Researcher: The target is a DUF2487 domain-containing protein from Salisediminibacterium halotolerans, possibly just one domain of it, and the binder is a 67-residue minibinder.

Target: MRWNAESLNYYAEAKEYVDTALIPLVPFNFQEKTQSAAEQGEYVQLLSEGIENQFAGRIMLTPPYTYLQTDSLKSQCEALKQWDDHLLEAGFAHRFYITGDPAWRSLSPAEEAEVIWMPPISLSSMEMKQVKSVISQQIDQIVPLITGRW

Starting binder: MKKQRLNYLAVLAVLIKKARKKKPKSLEEAQAIAQEVKDGDYELTEDAIEYFEERKNNLFLILSPPR

Predicted complex (target, then binder):
Amino acid sequence: MRWNAESLNYYAEAKEYVDTALIPLVPFNFQEKTQSAAEQGEYVQLLSEGIENQFAGRIMLTPPYTYLQTDSLKSQCEALKQWDDHLLEAGFAHRFYITGDPAWRSLSPAEEAEVIWMPPISLSSMEMKQVKSVISQQIDQIVPLITGRW
Amino acid sequence: MKKQRLNYLAVLAVLIKKARKKKPKSLEEAQAIAQEVKDGDYELTEDAIEYFEERKNNLFLILSPPR
């Protein structure tokens, strides 16, 4: 399921089946490496959309979580904990965060939440067919990490 | 005969309603539920048809009972 009005019309009926939240982590950075941060955000959103598409009916794809990349890692993690607490309280027993930011490889907002780091791939020079193929290959690596928790 | 038009989200709601009653225990049972919807008195949109094809092997994981 997606965070939009149409999908949420059906959410109440599906609530006990939609037990997994998928959260794209999108960096925001105008201080340095602005282009790379934007490409990272696009990449993780494409990955997250493809993953939700395979398990539509069990996964809620949340709005992207946008963070100020120039903040301390401690501040970034503390802010994300509030988001994670909200999802846990709403009934999402499984929470997966998708990131291209290597700073998140050793961080998690909670012990039972999963942060999945995927090395970012620049997609801007690729044709759409090539983009779809690359994204599909990366999704195949992530899917077992999610289904292993079910 | 009046056919209800089902898009992808409406198909998902029907599948979950059937799964709640039938409580499928295997991929074959989950796929049988999906086949009931496909064979039902519905007009499926293109995205609803695509949903069945792309997810047929994942239906058990999608329609598993709540934990």

What does the site look like?

Modeller: Every structure and effect on binding here is computed, not measured. The binder's helix 1 lies along a target helix bearing Y10, E13, E16 and Y17. Its helix 3 meets the target's N53 to R58, a helix running into a loop, along with T147 and W150. Each variant is compared with the parent, the best design so far.

Researcher: Substitutions are all in the binder. Does R55Q leave binding intact?

Modeller: No, it is predicted to impair binding severely. R55, in helix 3, hydrogen-bonds to the backbone of target N53 and packs against N53 and Q54. With glutamine, no reliable bound arrangement emerges. A shorter, neutral side chain may be unable to stand in for arginine, so R55 stays.

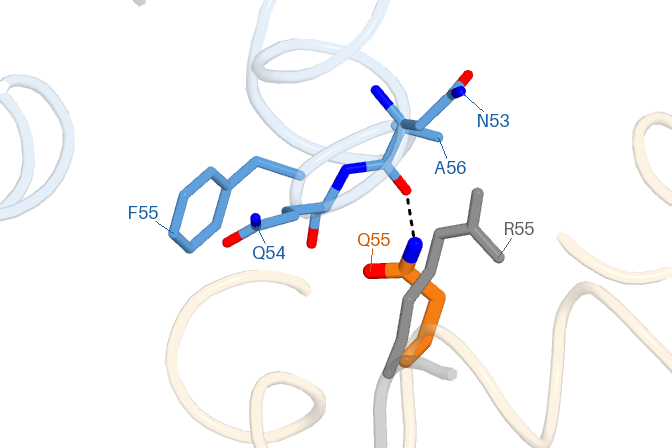
R55Q near target N53, Q54, F55 and A56, with the old side chain gray, the new one orange and target residues blue. Dashes in these pictures mark polar contacts in a single prediction; some don't hold up in repeat predictions, and the text doesn't count them.

Researcher: Rate A13V as positive, negative or null for affinity.

Modeller: Positive, by prediction. Alanine in helix 1 touches only target Y10, while valine reaches E13 as well. Its extra methyl groups plausibly fill space between the helices, outweighing losses elsewhere, such as binder N7's hydrogen bond to target E6. This variant becomes the parent.

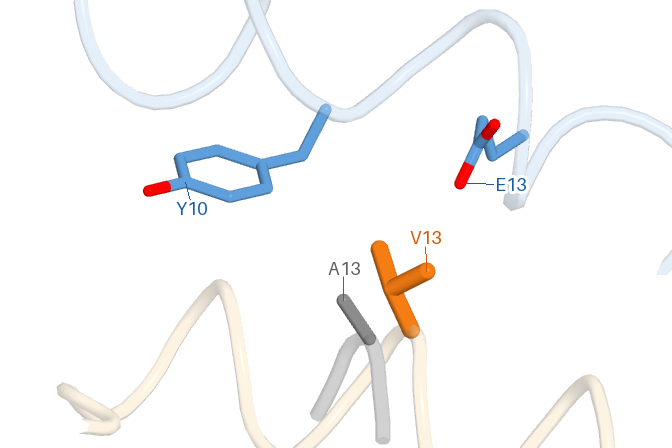
A13V beside target Y10 and E13.

Researcher: How does L61Y change affinity for the target?

Modeller: It probably leaves predicted affinity unchanged. Leucine, in helix 3, packs against target F55, T147 and W150, and its backbone hydrogen-bonds to target R58. Tyrosine does all the same things, so the ring finds no new partner. The parent keeps leucine.

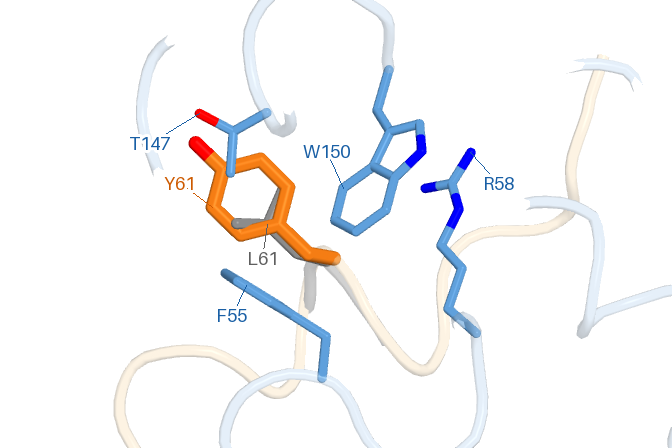
L61Y among target F55, R58, T147 and W150.

Researcher: Does binding survive Y51I intact?

Modeller: No, modelled binding weakens. Y51, in helix 3, rests on target A56 and hydrogen-bonds to its backbone. Isoleucine is shorter, has no hydroxyl and makes no lasting contact with the target, which likely explains the loss. Tyrosine stays.

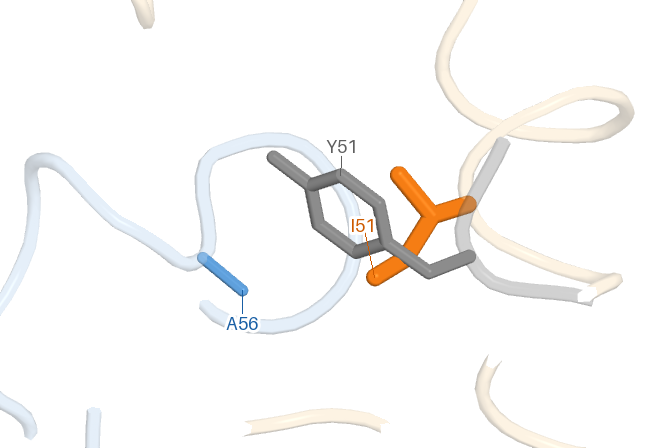
Y51I near target A56.

Researcher: Is L12I positive, negative or null?

Modeller: Strongly positive for predicted affinity. Leucine in helix 1 lies against target G57. Isoleucine lies against A56 instead, and binder R55 also gains contact with A56. Branching nearer the backbone may fit this loop more snugly, though so small a shift hardly explains so large a gain. This is the new parent.

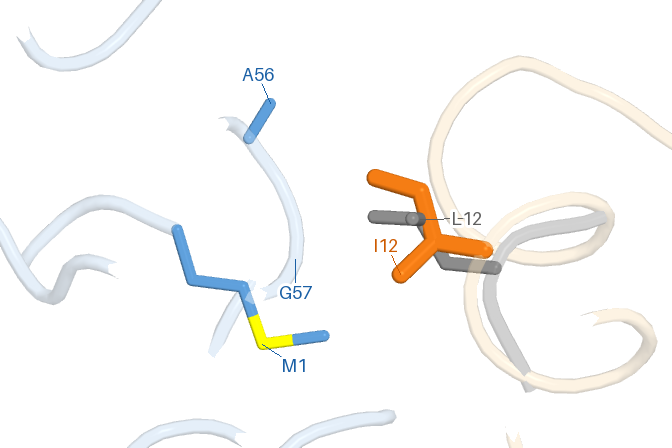
L12I near target M1, A56 and G57.

Researcher: What does R55L do to affinity?

Modeller: It is expected to lower it. Leucine only grazes target Q54 and A56, and cannot make arginine's hydrogen bond to the N53 backbone. Binder L61 also loses contact with target F55. Hydrophobic bulk seems a poor replacement for a long polar side chain here, and the parent stands.

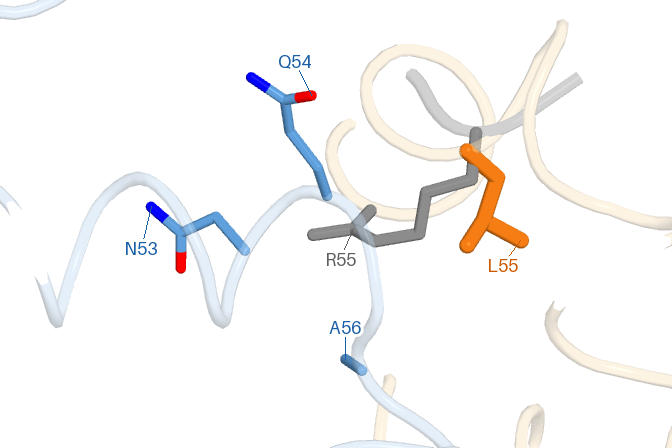
R55L near target N53, Q54 and A56.

Researcher: Do N7I and S64I together leave binding intact?

Modeller: No, the prediction is far worse, and both are dropped. These are loop positions: N7 skims target E6 and Y10, and S64 skims Y17 and R58. The variant has no dependable placement on the target. Branched, hydrophobic residues might distort the loops, but neither substitution can be singled out.

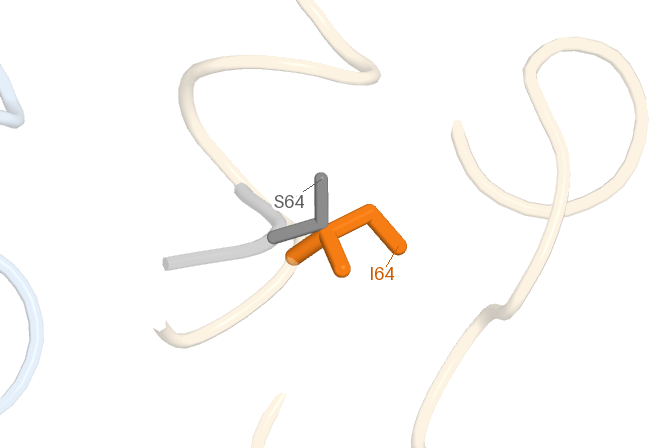
S64I, with no target residue close enough to be drawn.

Researcher: How would you rate L9F?

Modeller: Strongly negative for computed affinity. In helix 1, leucine and phenylalanine both pack against target E6, S7 and Y10, while binder R20 loses its packing on target E16. The rigid ring may nudge the helix out of place, but the contacts don't account for the size of the drop. Leucine stays.

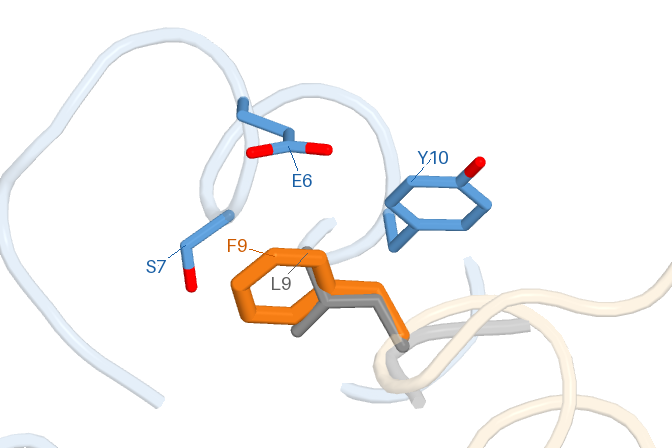
L9F against target E6, S7 and Y10.

Researcher: How does S64E change affinity?

Modeller: It sharply lowers the predicted affinity. Serine only brushes target Y17 and R58, yet with glutamate no convincing complex forms. A nearby arginine is no guarantee that an acid will help. Perhaps this loop needs a small residue, and the parent retains serine.

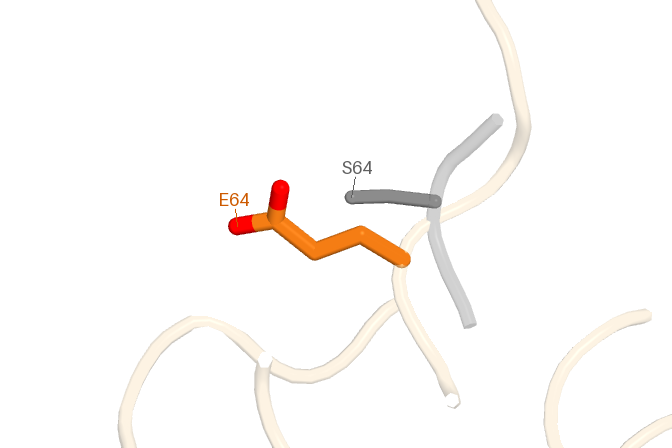
S64E, with no target residue near enough to show.

Researcher: Does R55K preserve binding?

Modeller: Yes, predicted binding is essentially untouched. Lysine keeps the hydrogen bond to the target's N53 backbone and the packing on N53, trading contact with A56 for Q54. Set beside glutamine and leucine, this suggests that a long, positively charged donor is what matters. With no gain, arginine remains.

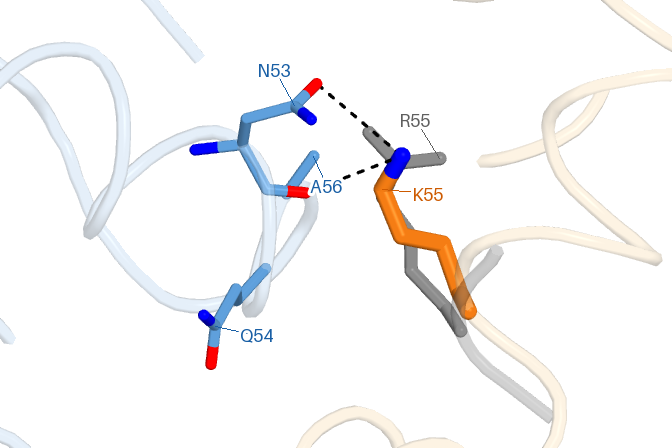
R55K near target N53, Q54 and A56.

Researcher: Positive, negative or null for L61F?

Modeller: Null, most likely, for modelled affinity. Phenylalanine repeats leucine's packing on target F55, T147 and W150 and its backbone bond to R58. This patch seems to accept several large hydrophobic side chains about equally. The parent is unchanged.

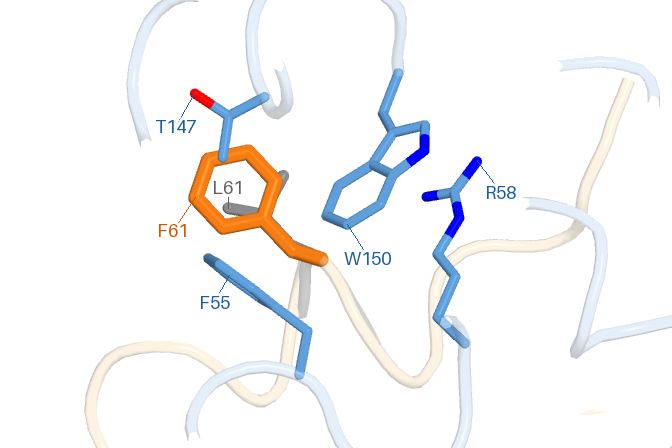
L61F among target F55, R58, T147 and W150.

Researcher: How do K21E and L61Y together affect affinity?

Modeller: They raise it in the prediction, and both enter the parent. Position 21, in helix 1, has no stable target contact as lysine or glutamate, and Y61 keeps leucine's partners. Binder P66 gains packing on target Y17, while R20 loses some contact with E16 and Y17. L61Y alone was neutral in an earlier parent, which hints at K21E or the combination, but the contacts leave the gain unexplained.

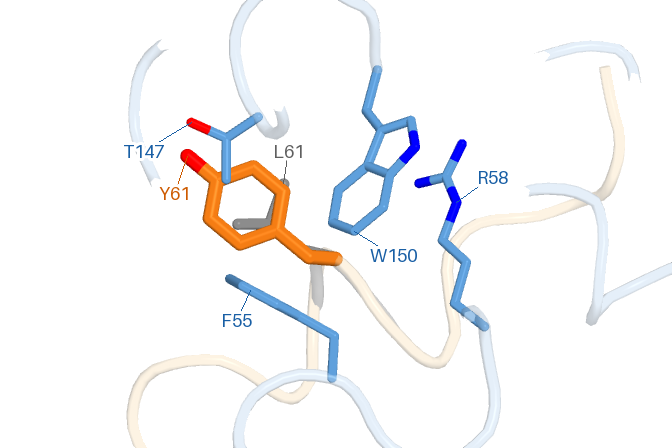
L61Y, one of the two substitutions, with target F55, R58, T147 and W150.

Researcher: Does A19S leave binding intact?

Modeller: Yes, computed binding is about the same. Both small side chains in helix 1 pack against target Y17, and binder R20 regains a backbone hydrogen bond to that residue. The added hydroxyl seems tolerated without being useful, so alanine stays.

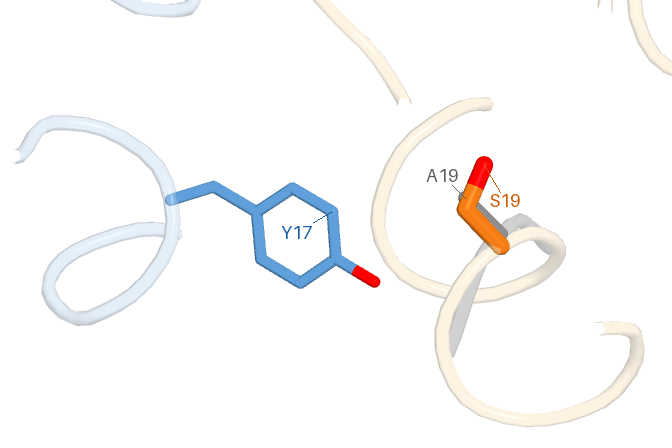
A19S beside target Y17.

Researcher: Rate A10V combined with R55M.

Modeller: Heavily negative for predicted affinity, so neither is kept. Valine in helix 1 touches target Y10, as alanine does. Methionine packs on Q54, F55 and A56 but lacks the hydrogen bond to N53, and binder Y8 loses contact with A56. The missing bond fits the other results at position 55, though crowding by valine could contribute too.

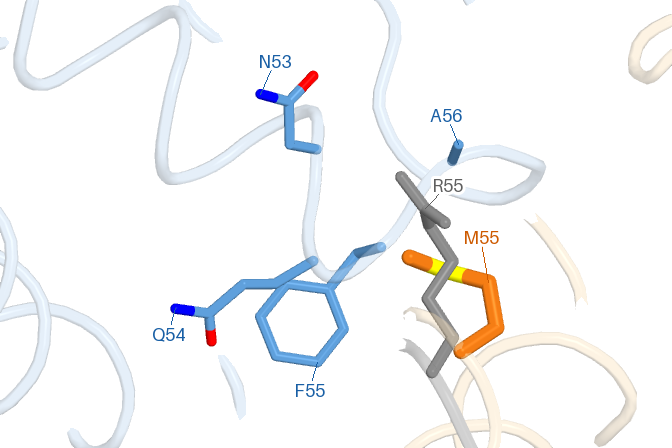
R55M near target N53, Q54, F55 and A56.

Researcher: What happens to affinity with R20S and Y61F?

Modeller: It is expected to stay about level. R20, in helix 1, forms a salt bridge with target E16 and hydrogen-bonds to the E13 backbone. Serine gives up both, but still packs on Y17 and adds a backbone hydrogen bond to it. F61 keeps tyrosine's contacts, and binder S64 gains a hydrogen bond to target R58. The salt bridge looks dispensable, or is compensated for here. The parent stands.

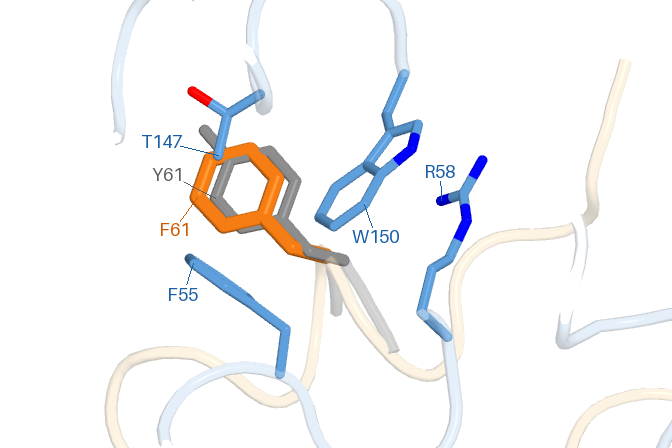
Y61F among target F55, R58, T147 and W150.

Researcher: Is binding intact after R20E and I62V?

Modeller: No, it is predicted to weaken. Glutamate still packs on target Y17, but puts a negative charge beside E16 where there was a salt bridge. Valine, in helix 3, keeps isoleucine's contacts with target F55 and G57 with less bulk. Repulsion is a plausible cause, though looser packing cannot be excluded. Neither is carried forward.

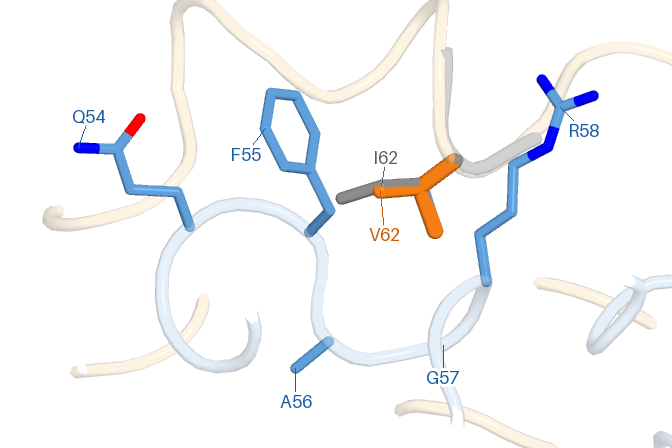
I62V near target Q54, F55, A56, G57 and R58.

Researcher: How do you rate R20W with Y51D?

Modeller: Very negative in the prediction, and both are discarded. The variant has no trustworthy bound structure. Tryptophan replaces the partner of target E13 and E16 with a bulky ring, and aspartate removes the tyrosine that holds target A56. Losing Y51 was already costly with isoleucine, but the two effects cannot be separated here.

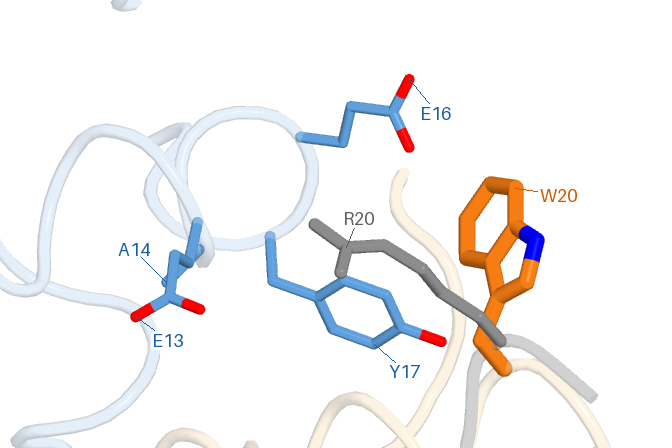
R20W near target E13, A14, E16 and Y17.

Researcher: How does I12S change affinity?

Modeller: It lowers modelled affinity greatly. Isoleucine packs on target A56, whereas serine scarcely reaches M1, and binder Y8 loses its A56 contact too. A small polar residue probably leaves this hydrophobic cluster underfilled. Isoleucine stays.

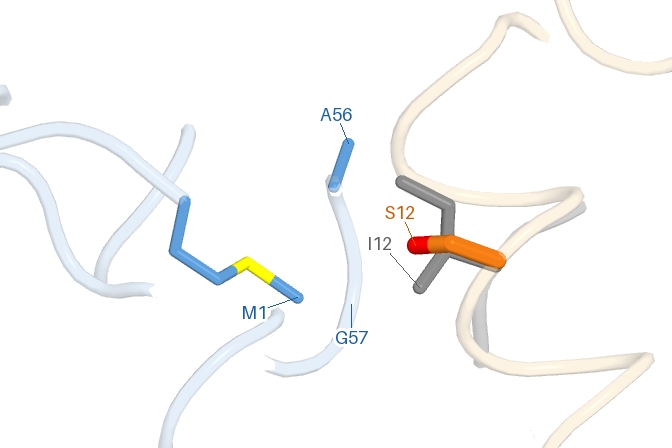
I12S near target M1, A56 and G57.

Researcher: Which design is best overall?

Modeller: The one carrying L12I, A13V, K21E and L61Y. It is predicted to bind far better than the start, with a confidently modelled interface.

Final binder: MKKQRLNYLAVIVVLIKKAREKKPKSLEEAQAIAQEVKDGDYELTEDAIEYFEERKNNLFYILSPPR

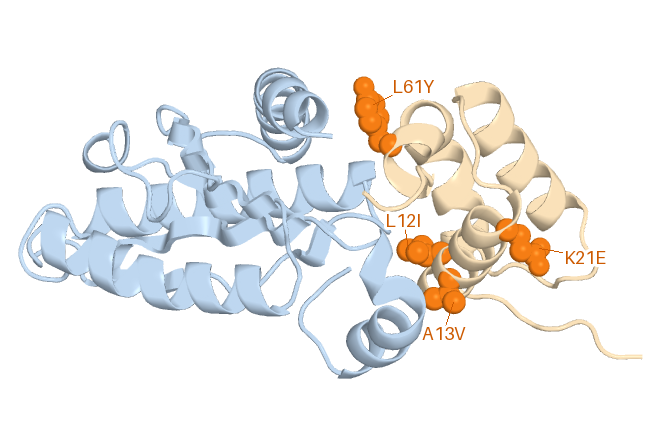
The final complex, with the target pale blue, the binder pale orange and side chains that differ from the start as orange spheres.

Researcher: What does this target want from a binder?

Modeller: The predictions favor closely fitted hydrophobic side chains on helix 1: isoleucine at 12 against target A56, valine at 13 against Y10 and E13, and leucine rather than phenylalanine at 9. On helix 3, they favor tyrosine at 51 and arginine or lysine at 55, hydrogen-bonding to the target backbone at A56 and N53 respectively. Position 61 takes leucine, phenylalanine or tyrosine against target F55, T147 and W150. Glutamate at 21 accompanies a gain without a clear structural reason.

They disfavor serine at 12, isoleucine at 51, the neutral replacements tried at 55 and glutamate at 64. On evidence from paired substitutions only, they also argue against an acid or a bulky ring at 20, beside target E16, and against isoleucines in the loops at 7 and 64.